Mutations in a designed minibinder against a DUF835 domain-containing protein

The surface that this binder covers is a greasy sheet of β-strands bordered by a charged helix and a few loops. It belongs to a DUF835 domain-containing protein from Methanomassiliicoccales, possibly just one domain of it. Structures and binding changes alike are computed by a model that judges predicted interfaces; nothing here is measured.

Target: MNGKDLSDLVQDKCVLACRDFLKEELPDLAMEHPARYLSYLIERELKDREIERGLSVREDSSPFQCVRLSSAGGESFIVLGINMSRERVEEALNVLRSSLAKERVLLYLFSFESLADEELISQAMMETELLRMVRDSGIVAYFAMLDPRAGMGMLARIDGDMRSIQYLPH

Starting minibinder: RRERIRRIYEAVKEILRRALRRARSGGASEDEVIENTIDAMEDAEAESADDDDSDDVSLIIFFALFDILFLVFRHFRRRRRERRR

On the target, Phe143 to Leu146 and Met152 to Ile158 form much of the hydrophobic floor. The neighboring helix is acidic at Asp117 and Glu118 and basic at Arg132 and Arg135, with Arg163 close to the basic end. The binder lays its long helix 3 across the floor, led by Phe62, Phe66 and Phe70, while helix 1 runs along the target helix. Each variant below is built on the working design, which is replaced only when a variant is predicted to bind better.

The first variant combines Arg74Met and Arg81Lys, both in helix 3. Arg74 bridges to target Asp117, hydrogen-bonds to the backbone of Leu115 and covers Asp147 and Met152; Arg81 bonds to the backbone of Arg149 and rests on Ala150. With the working design as the baseline, the pair is predicted to lower affinity for the target by a large margin. The model settles on no trustworthy placement, so there are no new contacts to read. Losing the charge of Arg74 beside Asp117 is a likely factor, but the two mutations are not separated.

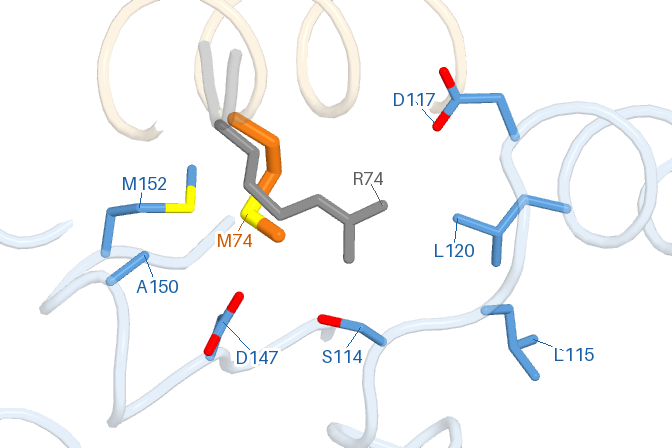
Arg74Met, laid onto the earlier design's pose, with the old side chain gray, the new one orange and target residues including Leu115, Asp117, Asp147 and Met152 blue. In every panel, a dashed line is a polar contact in that particular model; a bond that most other predictions lack is treated as absent in the text.

Next is Leu71Gly, in the middle of helix 3, where the leucine lies against target Asp117 and Leu120. Carrying Leu71Gly, the binder is probably a much weaker binder than the working design, by the model's reckoning. Again no reliable pose emerges. Glycine has no side chain to fill the space and also loosens helices, and either effect could be responsible.

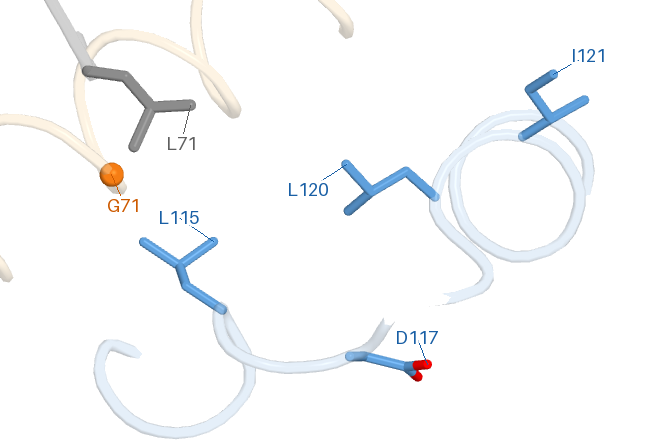
Leu71Gly beside target residues Leu115, Asp117, Leu120 and Ile121.

Phe73Thr changes a helix 3 residue whose ring sits on target Met154 and Tyr167. With Phe73Thr, the binder may well bind the target more avidly, the model predicts, and the mutation is carried forward. Thr73 touches Met152 and Tyr167 and hydrogen-bonds with Tyr167, while the binder's Arg77 gives up its contacts with Ala150. A small polar side chain probably suits the tyrosine here better than a second ring does.

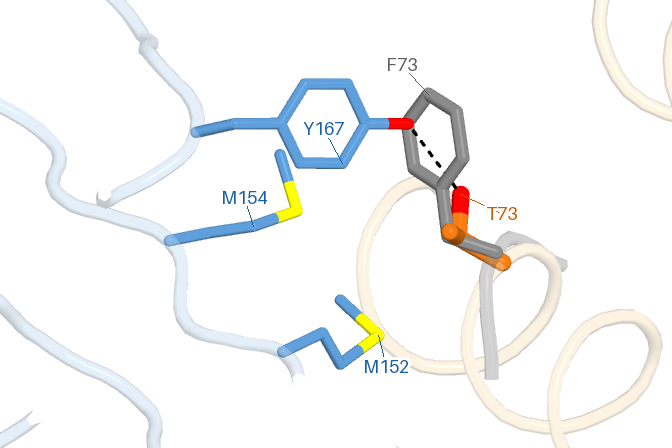
Phe73Thr beside target residues Met152, Met154 and Tyr167.

Arg17Leu removes a helix 1 arginine that forms a salt bridge with target Glu118. Computed Arg17Leu vs. the working design: flat for binding. Leu17 makes only slight contact with Ile121, but the binder's Arg24 now bridges to Glu118 and Asp56 to Arg135. These replacement charge pairs may offset the loss.

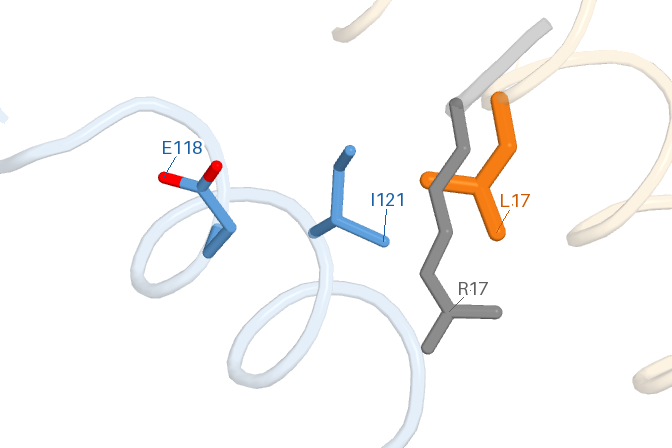
Arg17Leu beside target residues Glu118 and Ile121.

Tyr9Trp exchanges one aromatic residue for a larger one in helix 1, where Tyr9 rests on target Met125. Binding with Tyr9Trp is predicted to hold, and the working design stays as it was. Trp9 leans on the same methionine, which fits an exchange of one ring for another.

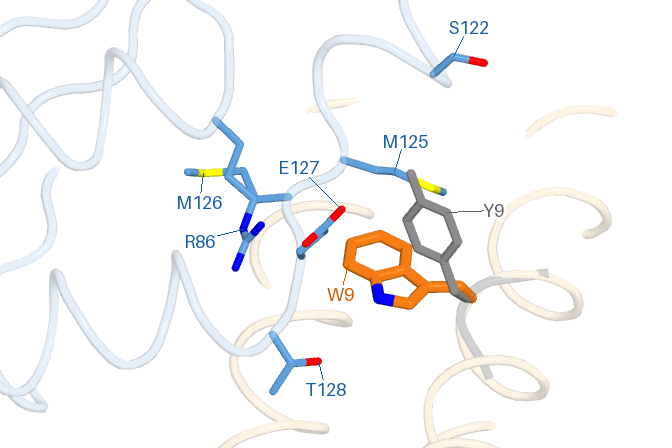
Tyr9Trp beside target residues including Ser122, Met125 and Met126.

Asp55Glu lengthens an acidic side chain at the start of helix 3. Asp55 only grazes target Arg135 and Arg163. After Asp55Glu, the binder is expected to show a gain in affinity over the working design, and the mutation is kept. Glu55 now lies along Arg135 and forms a salt bridge with it, despite sitting near the like charge of Asp161. The extra length probably lets the acid reach the arginine.

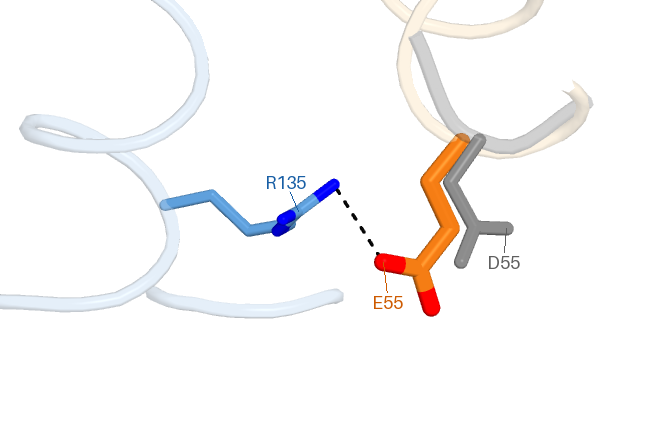
Asp55Glu beside target residue Arg135.

Phe70Ile alters a helix 3 phenylalanine buried among target Met145, Asp147, Met152 and Met154. With the working design as the baseline, Phe70Ile is predicted to lower affinity for the target sharply. No dependable pose is found. Isoleucine is greasy but smaller and has no ring, so it probably fills this methionine-rich pocket poorly.

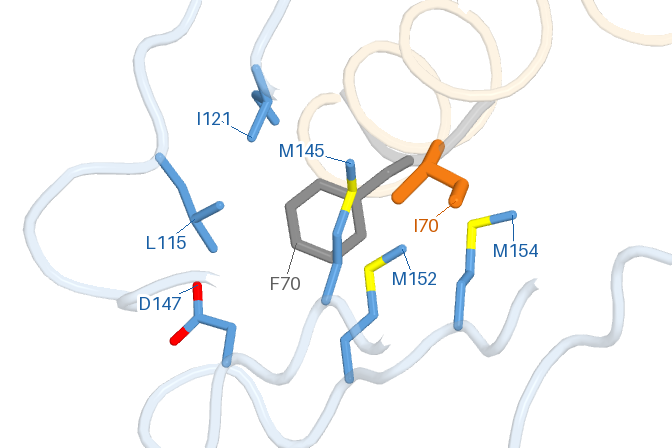
Phe70Ile, laid onto the earlier design's pose, beside target residues including Met145, Asp147, Met152 and Met154.

Tyr9Trp returns, now with Glu55 in the background. In this working design Tyr9 contacts target Leu120 and Gln123 and hydrogen-bonds with Gln123. Carrying Tyr9Trp, the binder is probably a weaker binder than the working design, according to the model. Trp9 moves onto Met125 and the bond to Gln123 is gone. That loss may contribute, although the same exchange was predicted to be neutral before Glu55 was present.

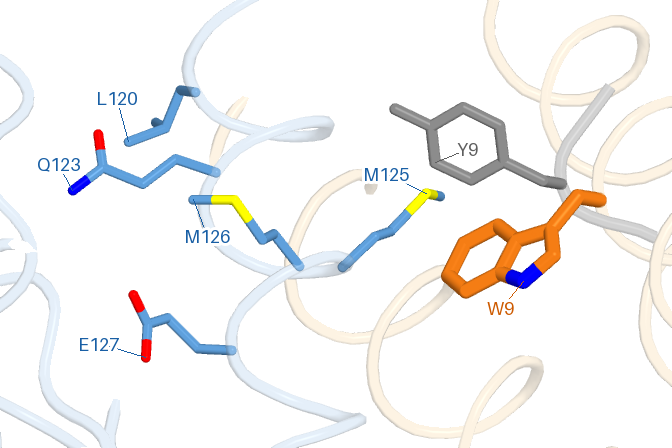
Tyr9Trp beside target residues including Leu120, Gln123 and Met125.

Phe70Leu tests another aliphatic side chain at the position that meets Met145, Asp147, Met152 and Met154 of the target. With Phe70Leu, the binder may well bind the target far less avidly, the model predicts, and once more no firm pose results. Like isoleucine, leucine lacks the broad ring that seems to matter here.

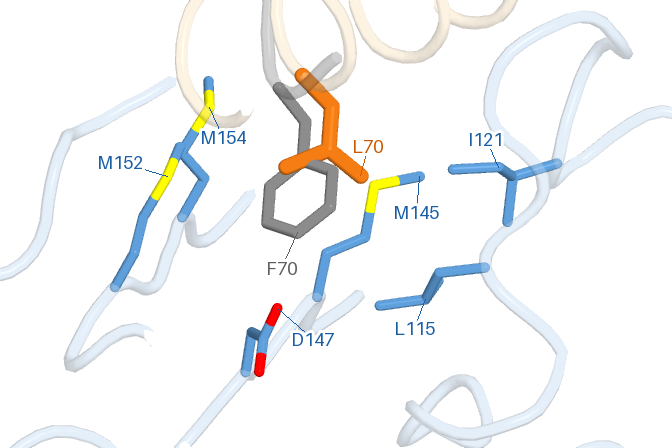
Phe70Leu, laid onto the earlier design's pose, beside target residues including Met145, Asp147, Met152 and Met154.

Ser58Arg and Phe63Ile come together in helix 3. Ser58 hydrogen-bonds with target Arg163; Phe63 sits among Met126, Leu131, Phe143 and Ile158. Computed Ser58Arg plus Phe63Ile vs. the working design: negative for binding. Arg58 faces the like charge of Arg163, and Ile63 shifts to Glu127 and Leu131. Charge repulsion is a plausible cause, but the pair does not isolate it.

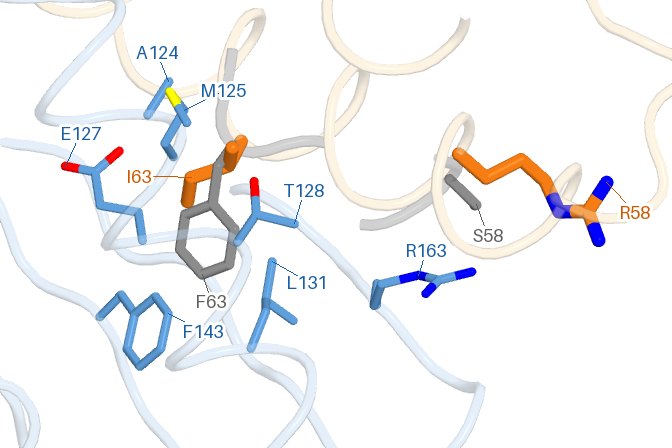
Phe63Ile and Ser58Arg beside target residues including Glu127, Leu131, Phe143 and Arg163.

Phe63Ile and Asp67Lys form the next variant. Phe63 has the contacts just described, while Asp67 touches target Leu120, Ile121, Ser122 and Met145, with hydrogen bonds to Ser122 and to the backbone of Ile121 and Ser122. Binding with the pair is predicted to improve, and both mutations are carried forward. Lys67 forms a salt bridge with Glu127 and bonds to the backbone of Leu120, while Ile63 nestles against Ala124, Leu131 and Phe143. The new charge pair is a likely contributor, though the credit belongs to the two mutations jointly.

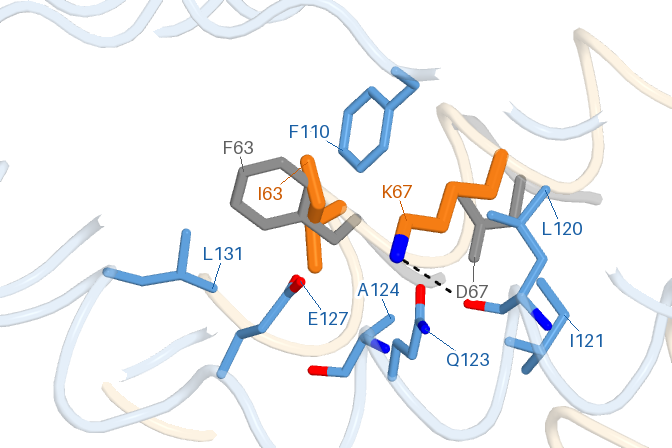
Asp67Lys and Phe63Ile beside target residues including Leu120, Ala124, Glu127 and Leu131.

Leu20Ile in helix 1 is paired with Arg77Tyr in helix 3. Leu20 covers part of target Asp117, and Arg77 lies over Ala150 and Met152. After these mutations, the binder is expected to show a loss in affinity relative to the working design. Ile20 has only a faint contact with Asp117, and Tyr77 keeps Ala150 but not Met152. Reduced contact at both positions probably matters, in shares that cannot be told apart.

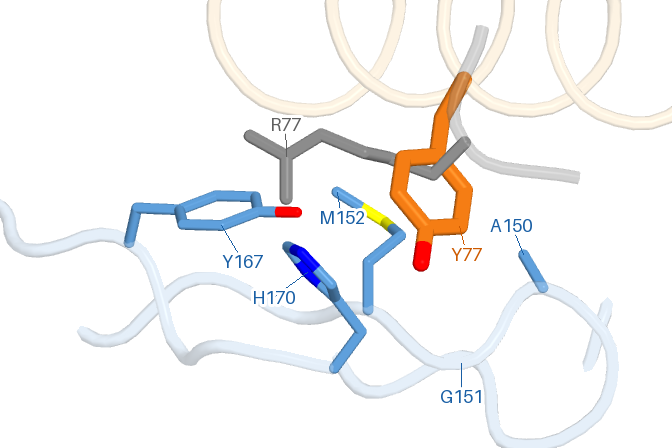
Arg77Tyr beside target residues including Ala150, Met152 and Tyr167.

Leu59Asp puts an acid into helix 3 where leucine touches target Leu131, Arg135 and Arg163. With the working design as the baseline, Leu59Asp is predicted to keep affinity for the target unchanged. Asp59 stays on Leu131 and forms salt bridges with both arginines. The gain in charge pairing may be balanced by lost greasy contact, here and at neighboring Phe70 and Arg74.

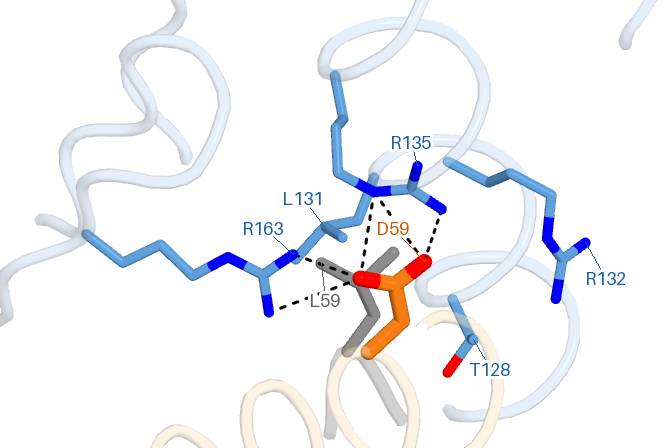
Leu59Asp beside target residues including Leu131, Arg135 and Arg163.

Ile38Arg in helix 2 joins Ile60Phe in helix 3. Ile38 has no lasting contact with the target, whereas Ile60 covers Met125 and Thr128. Carrying both, the binder is probably no different a binder from the working design, as modelled. Arg38 just reaches Tyr167, and Phe60 rests on Ala124 and Met125. One hydrophobic side chain largely stands in for another at position 60.

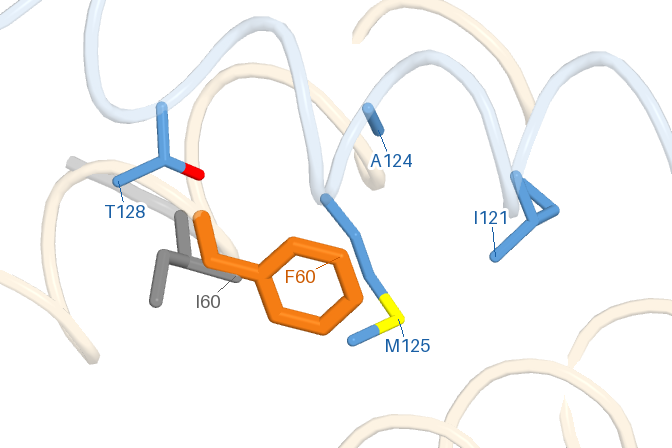
Ile60Phe beside target residues Ile121, Ala124, Met125 and Thr128.

Ile60Phe is then taken alone, again replacing the contacts with target Met125 and Thr128. With Ile60Phe, the binder may well bind the target just as before, the model predicts. Phe60 settles on Ala124 and Met125, and the binder's Tyr9, Val12 and Lys13 gain contact with Ile121, while Arg74 leaves Phe112. These shifts plausibly cancel.

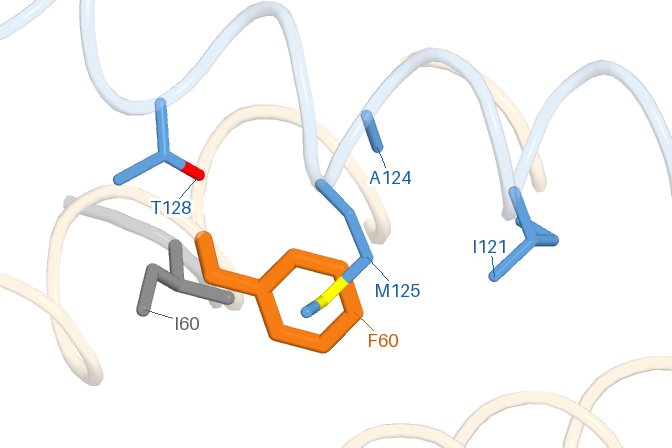
Ile60Phe beside target residues Ile121, Ala124, Met125 and Thr128.

Tyr9Trp is modelled in the current working design, where Tyr9 touches target Ser122 and Met125 and hydrogen-bonds with Ser122. Computed Tyr9Trp vs. the working design: flat for binding. Trp9 loses that bond but covers Ala124 and Met125. The added hydrophobic contact may compensate.

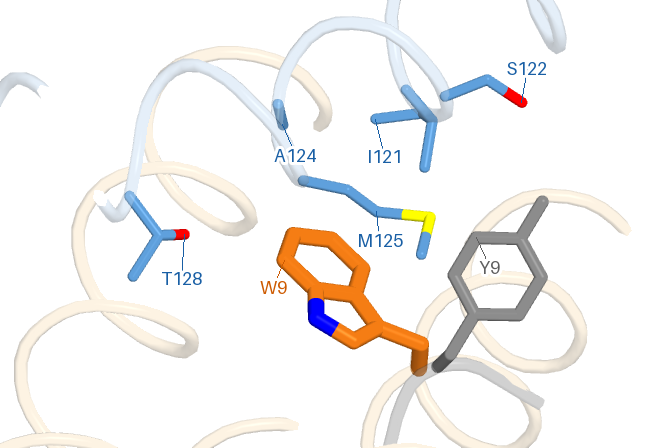
Tyr9Trp beside target residues including Ser122, Ala124 and Met125.

Leu59Tyr and Arg81Trp both alter helix 3. Leu59 touches target Leu131, Arg135 and Arg163; Arg81 bonds to the backbone of Phe21 and Pro148 and covers Ala150 and Gly151. Binding with the pair is predicted to worsen. Tyr59 gains contacts, including a hydrogen bond with Arg135, but Trp81 only brushes Arg149. The lost polar anchoring at position 81 is the likelier reason, though the variant does not prove it.

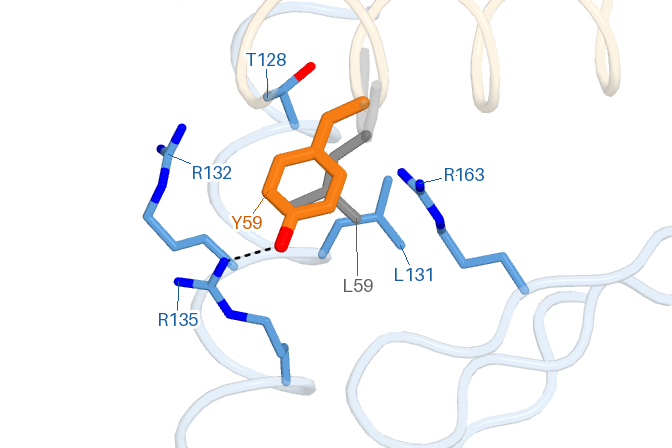
Leu59Tyr beside target residues including Leu131, Arg132, Arg135 and Arg163.

Leu20His replaces the helix 1 leucine resting on target Asp117. After Leu20His, the model expects the binder to show a large loss in affinity relative to the working design. His20 finds no lasting contact, Leu16 and Arg17 lose Glu118, and Lys67 loses its bond to the Leu120 backbone. Swapping a greasy side chain for a polar one probably unsettles this edge, and new contacts elsewhere do not make up for it.

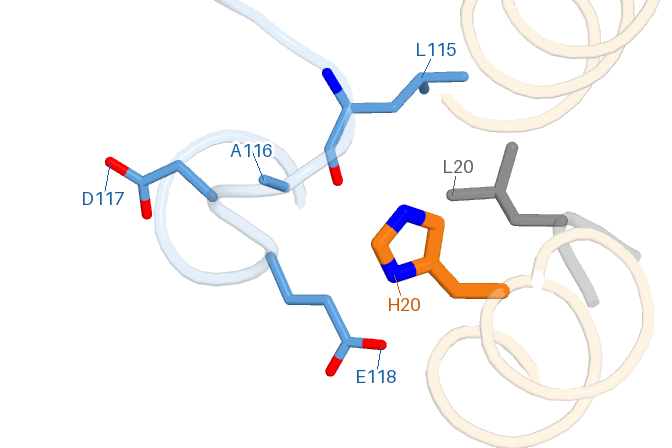
Leu20His beside target residues Leu115, Ala116, Asp117 and Glu118.

The overall best is therefore the design carrying Asp55Glu, Phe63Ile, Asp67Lys and Phe73Thr, predicted to bind far better than the starting minibinder.

Final design: RRERIRRIYEAVKEILRRALRRARSGGASEDEVIENTIDAMEDAEAESADDDDSEDVSLIIFIALFKILFLVTRHFRRRRRERRR

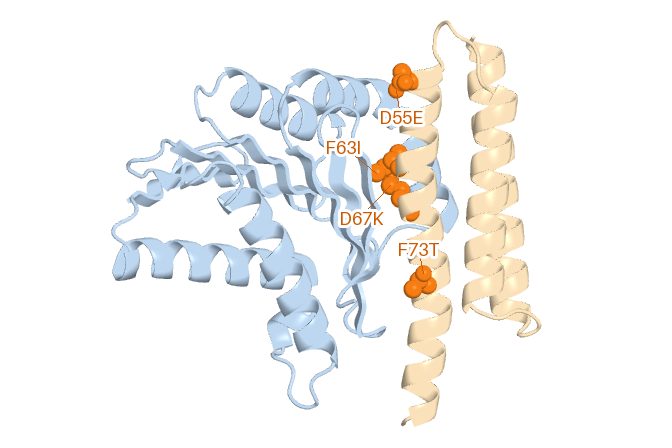
The whole final complex, with the target pale blue, the binder pale orange and the side chains that differ from the start shown as orange spheres.

The predictions favor a binder that keeps a large aromatic residue at position 70, over the target's Met145, Met152 and Met154, since neither isoleucine nor leucine replaces it. Position 71 wants a real side chain rather than glycine, and position 20 a hydrophobic one; histidine fares badly there, and isoleucine is unproven because it came with another mutation. At position 73, threonine beside Tyr167 is preferred to phenylalanine.

Charge should complement the target. Near Arg135 and Arg163, glutamate at position 55 is favored over aspartate, and aspartate at 59 is tolerated. Arginine at 58 is best avoided as a likely repulsion, though it was only tried in a pair. Lysine at 67 suits Glu127, with isoleucine at 63 as its tested partner. Arginines at 74, 77 and 81 are worth keeping, although their replacements were never tested singly. Positions 17 and 60 are more forgiving of the changes tried, while tryptophan at 9 ranges from neutral to harmful and never helps.